The starting design is an 83-residue minibinder that rests a strand and a helix against a phage-like protein from Desulfobacteraceae.

Target: MQEMKNVTIETMSDGAAIERANLELDRVLKNILDKNTNPTAAREVVLKIKLKPRNDRAAAEVTIQATSKLAPVMGHNTEVYIGTDISGQPECTEIFQADLFPEHNKLTPFRRESND

Starting binder: SDAELERAERIVRALKDRYGIEVTAEEDDDDEFTFTISISPNAANAGDDDDDDRIRRIARRLLRRALRVMSLMLRLVLRRLRR

A model of the two together, with the target as the first chain:
Amino acid sequence: MQEMKNVTIETMSDGAAIERANLELDRVLKNILDKNTNPTAAREVVLKIKLKPRNDRAAAEVTIQATSKLAPVMGHNTEVYIGTDISGQPECTEIFQADLFPEHNKLTPFRRESND
Amino acid sequence: SDAELERAERIVRALKDRYGIEVTAEEDDDDEFTFTISISPNAANAGDDDDDDRIRRIARRLLRRALRVMSLMLRLVLRRLRR
Repeated sequence: MQEMKNVTIETMSDGAAIERANLELDRVLKNILDKNTNPTAAREVVLKIKLKPRNDRAAAEVTIQATSKLAPVMGHNTEVYIGTDISGQPECTEIFQADLFPEHNKLTPFRRESND
Repeated sequence: SDAELERAERIVRALKDRYGIEVTAEEDDDDEFTFTISISPNAANAGDDDDDDRIRRIARRLLRRALRVMSLMLRLVLRRLRR
């Protein structure tokens, strides 16, 4: 025979709501302390609780979901070029070698002056 | 009751004023209640390098207070469902 006890959001299901909320809070705190993220963006912990009562209203099914909204890592700007290799597969490249000396030859920046 | 609703509103206002925490509760027609806790970096930015443990303690205390407000709001919703 099972024992009944009073519960709150904090205590139901052996503290599952608290545990889930704390996991998301830890993610938020790490994101706030990450110097690579926007320092002023708001972060959120969202705790969603859904109650679906039975017809007699003497019991309800409870669903608890916790999520977080974080600030993204601040951008690092670079350039890559999109093309294909000789086998026809997509290829992503970046500039490795700088430009040429006074006798500029085909070491060869491909200067496509087209819009990207 | 109105007195419990007023108490919950005072707690939510104090959390915002004192700690920069916003707690919202939304009740919609789908029997779904969403509680959102927003932590402003202004409250967390009070710390320095060696304040990681302090920031964590403050945030956990704020979470517990927000959960108490949510629990009170849930009781009010449950009373309305039973009537």

Binder F33, F35, I37 and I39 form backbone hydrogen bonds with target I49, L47, V45 and R43, respectively. Along the binder's second helix, A59, L63 and L67 meet a target helix, while L74 touches target I9 and L51. All structures here, and all verdicts on binding, come from computation rather than measurement.

Step 1. What do I37L and L81I do together?

Prediction: The pair far outperforms the start in silico and becomes the current lead. L37 keeps the backbone bond to target V45. On the helix, L81 only grazes target R57, whereas I81 packs against both R57 and P53. Better packing may contribute, but neither mutation is tested alone.

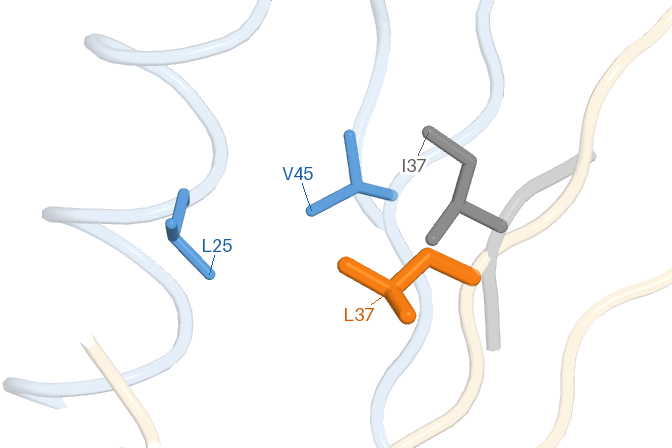
I37L beside target L25 and V45, with the old side chain gray, the new one orange and target residues blue. The close-ups each come from a single predicted structure, whose polar contacts are dashed; the text counts only contacts that most of the models share.

Step 2. How does A59M fare on the helix?

Prediction: It underperforms in silico, so alanine stays. Both side chains touch target L25, but binder S40 loses contact with target A42. The longer methionine may crowd the facing helices.

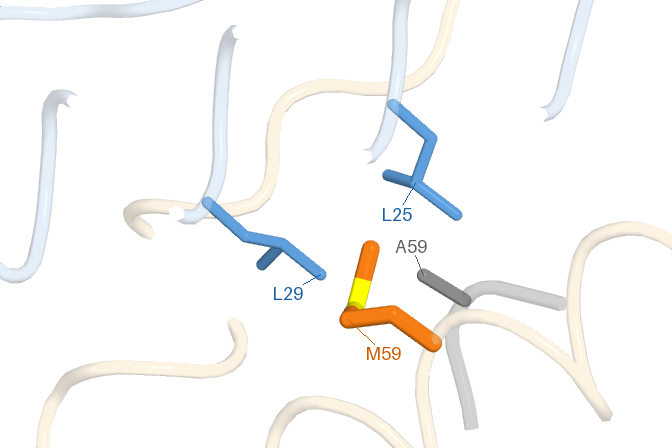
A59M with target L25 and L29.

Step 3. What follows from S71Q, further along that helix?

Prediction: The mutation is predicted to be helpful and is kept. Glutamine retains serine's contact with target T8 and hydrogen bond to the I9 backbone, and also packs against I9, probably through its longer reach. The binder shifts, and its F33 now pairs with target L51 instead of I49.

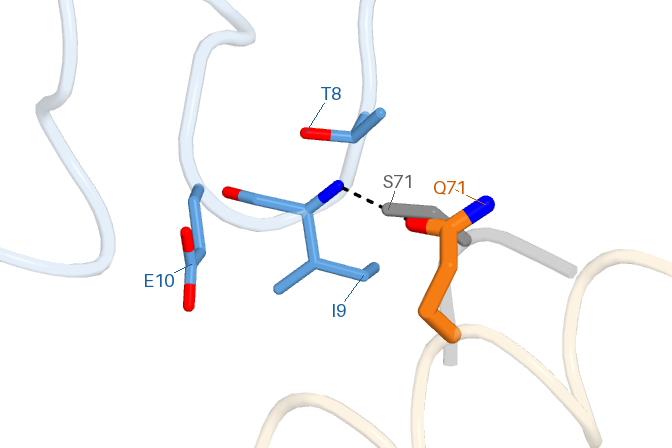
S71Q with target T8, I9 and E10.

Step 4. What happens with L37R in the strand?

Prediction: It underperforms severely in silico and is dropped. L37 now packs against target L47 and bonds to its backbone; with arginine, the binder cannot be placed reliably. Burying a charge is the likely cost.

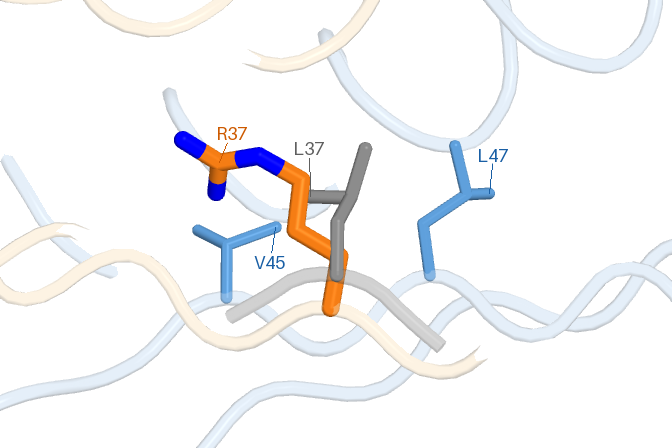
L37R with target V45 and L47.

Step 5. How do the loop mutations P41W and R83D compare with the current lead?

Prediction: Together they are predicted to be harmful, and neither stays. Position 41 trades target V28 for L25, keeps I32 and gains a backbone bond to R43, but neighbouring binder I39 and S40 lose contacts. Position 83 loses its faint touch on target R57. Tryptophan's bulk may disturb the strand's end, though either mutation could be responsible.

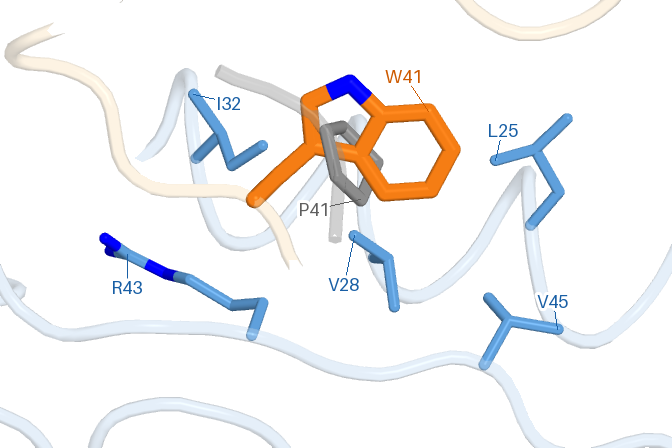
P41W with target L25, V28, I32 and R43.

Step 6. What is the effect of L74F on the helix?

Prediction: This design outperforms the current lead in silico and replaces it. Leucine at this stage touches only target I9, while phenylalanine reaches I9, M12 and L51. Filling this nonpolar patch apparently outweighs a lost hydrogen bond between binder R60 and target N22.

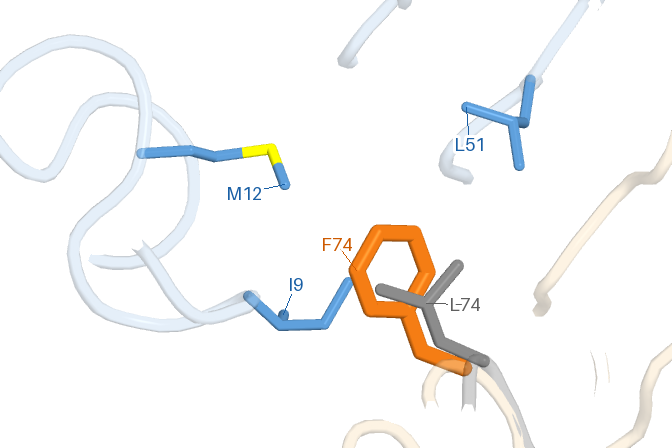
L74F with target I9, M12 and L51.

Step 7. What about M70R, one helical turn away?

Prediction: It is predicted to be very harmful and is discarded. Methionine packs against target I9 and I49, whereas arginine only brushes I9, suggesting that charge suits this surface poorly. The strand also slips back, pairing binder F33 with target I49.

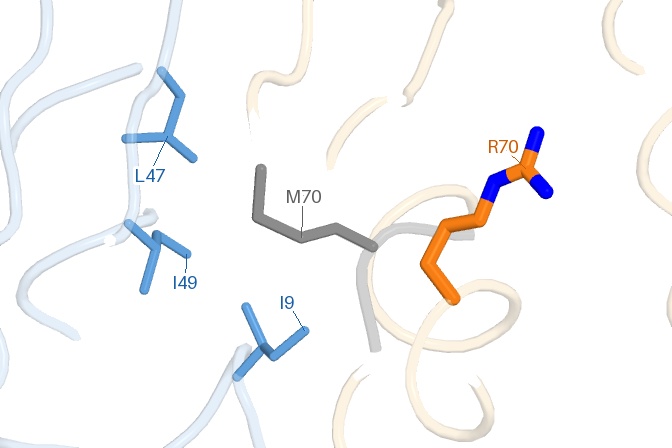
M70R with target I9, L47 and I49.

Step 8. How does the binder respond to E32D with F74Y?

Prediction: It underperforms by a wide margin in silico, so the current lead stands. D32 adds target K50 to the existing K52 contact, and Y74 keeps phenylalanine's partners. Binder F35 and S38, however, lose side-chain contacts with target I49 and E44. A hydroxyl in a nonpolar patch could be costly, but its effect cannot be separated from E32D.

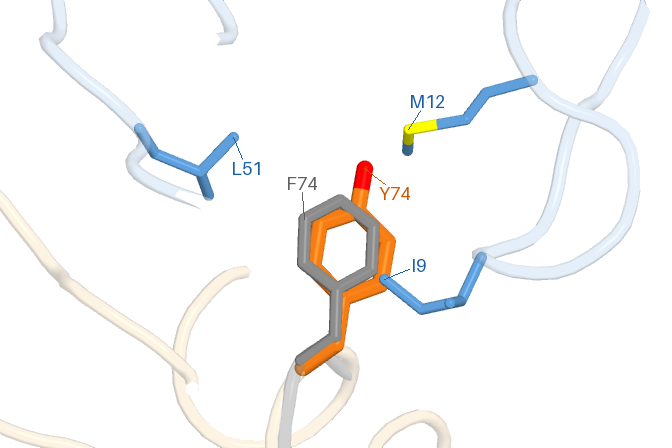
F74Y with target I9, M12 and L51.

Step 9. What does R82Q do at the helix's end?

Prediction: It is predicted to be harmless but brings no gain, so R82 stays. The hydrogen bond to the target R57 backbone disappears, while binder R60 regains one to target N22. The lost bond may be dispensable or compensated.

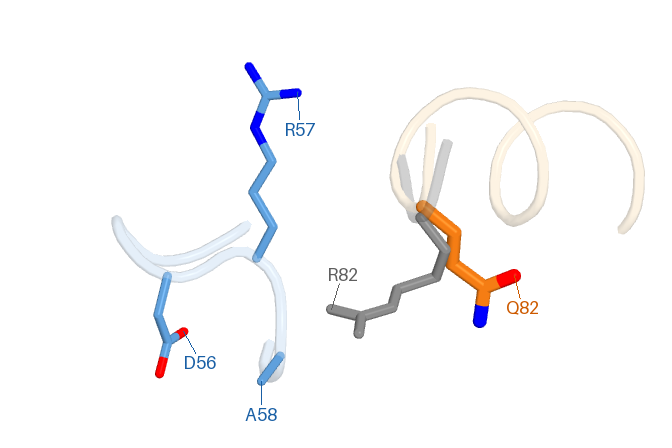
R82Q with target D56, R57 and A58.

Step 10. What comes of combining S38F and F74V?

Prediction: The combination greatly underperforms in silico and is set aside. Position 38 exchanges its hydrogen bond with target E44 for packing on V46. Valine keeps target I9 but loses M12 and L51, presumably being too short. Either loss could matter, despite a new salt bridge between binder R64 and target E10.

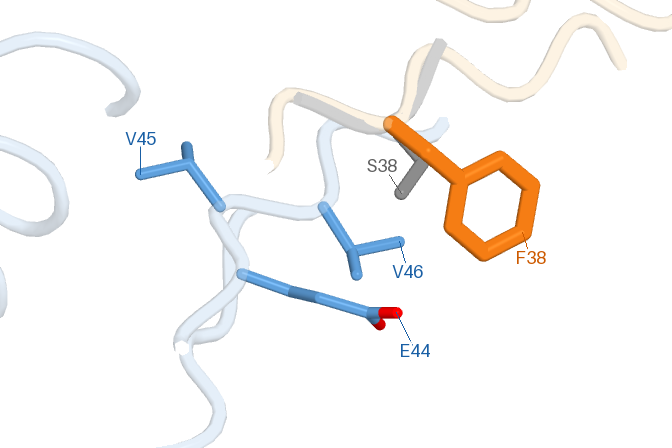
S38F with target E44, V45 and V46.

Step 11. Where do E32Q and L67H leave the design?

Prediction: They are predicted to be strongly harmful and are not kept. Position 32 moves from target K52 to K50, and position 67 keeps target I18 but loses E10. Removing a negative charge near lysines and making a helix contact more polar are both plausible causes.

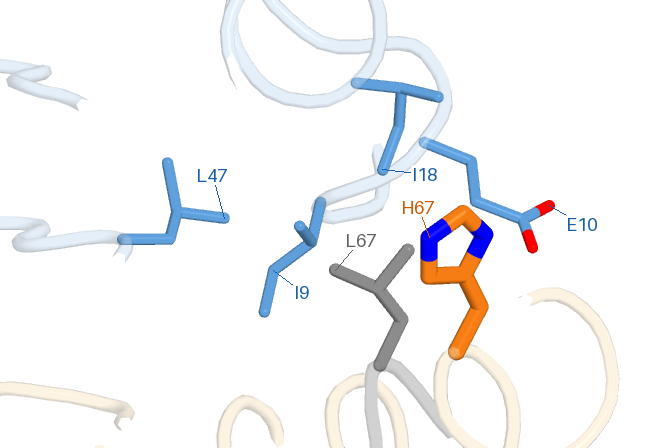
L67H with target I9, E10, I18 and L47.

Step 12. How does F35R fare in the middle of the strand?

Prediction: In silico it underperforms badly, and F35 remains. Phenylalanine bonds to the target I49 backbone and packs against I49 and L51. Arginine yields no dependable bound arrangement, probably because these nonpolar neighbours cannot accommodate its charge.

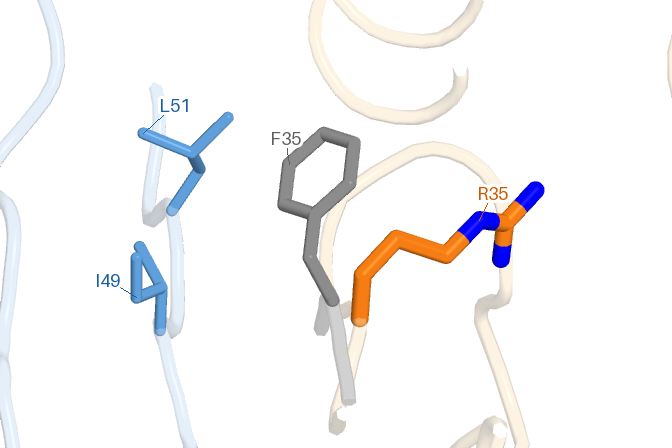
F35R with target I49 and L51.

Step 13. What is the result of A59K?

Prediction: Lysine is predicted to be very harmful and is rejected. Alanine touches target L25 and L29, lysine only L25, and binder D52 and R56 lose target L33 and L29. Together with A59M, this suggests that the helices leave little room here.

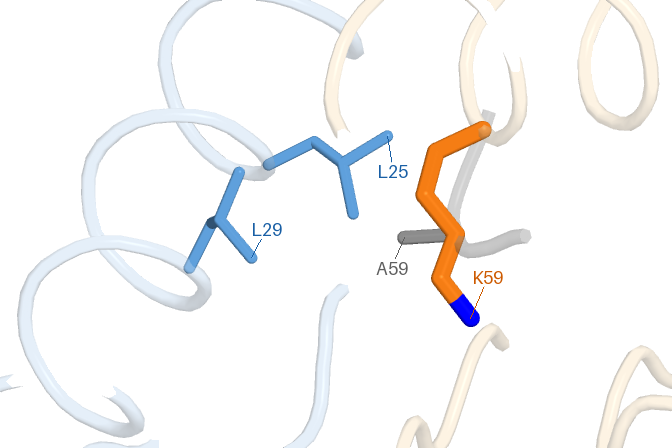
A59K with target L25 and L29.

Step 14. What happens when F35I accompanies P41D?

Prediction: The pair underperforms sharply in silico and is not carried forward. I35 keeps the backbone bond but loses packing against target I49 and L51. D41 leaves target V28 for I32 and R43, while binder S38 and I39 lose contacts. Losing the aromatic ring, proline's rigidity or both may explain the decline.

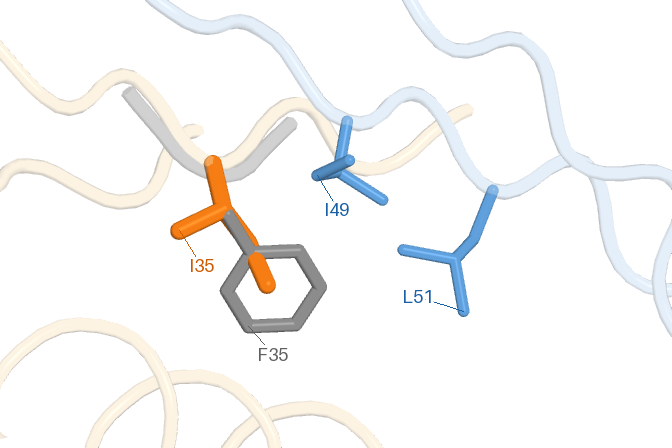
F35I with target I49 and L51.

Step 15. What does I39L do in the strand?

Prediction: It is predicted to be harmful, so isoleucine stays. Leucine preserves the backbone bond to target V45 but no longer packs against it. The two side chains are isomers, so branching seems to matter.

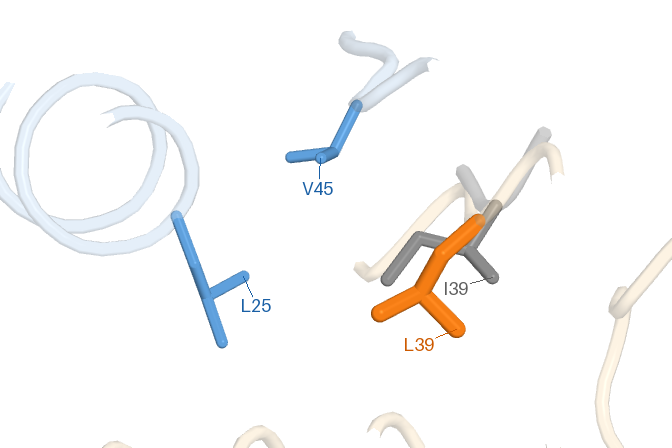
I39L with target L25 and V45.

Step 16. How does R82A compare with the current lead?

Prediction: The two perform about equally in silico, and R82 is retained. Like glutamine, alanine gives up the bond to the target R57 backbone, which suggests that this bond contributes little.

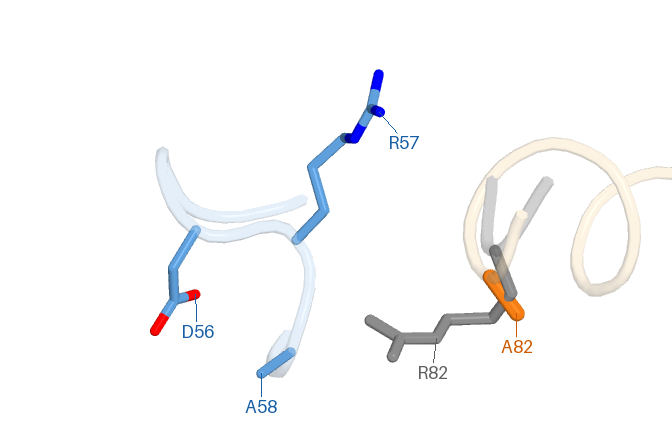
R82A with target D56, R57 and A58.

The best design overall carries I37L, S71Q, L74F and L81I. It far outperforms the start in silico, and its interface is predicted with confidence.

Final binder: SDAELERAERIVRALKDRYGIEVTAEEDDDDEFTFTLSISPNAANAGDDDDDDRIRRIARRLLRRALRVMQLMFRLVLRRIRR

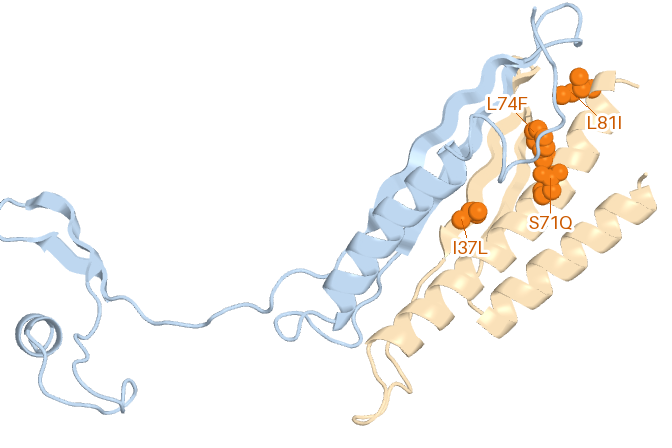
The final complex, with the target pale blue, the binder pale orange and side chains that differ from the start as orange spheres.

Against this target, the predictions favor a binder strand whose F33, F35, L37 and I39 pair with target L51, I49, L47 and V45. Nonpolar side chains appear to reinforce that pairing: phenylalanine at 35, leucine at 37 and isoleucine at 39. On the binder helix, they favor small alanine at 59, nonpolar methionine at 70, glutamine at 71 to reach target I9, and phenylalanine at 74 to span target I9, M12 and L51. Support for binder E32, S38, P41, L67 and I81, and for leucine over isoleucine at 37, comes only from paired mutations, while position 82 tolerates both replacements tried. The predictions argue against long side chains at 59, positive charge at 35, 37 or 70, and changes that keep the strand's backbone bonds while giving up its side-chain packing.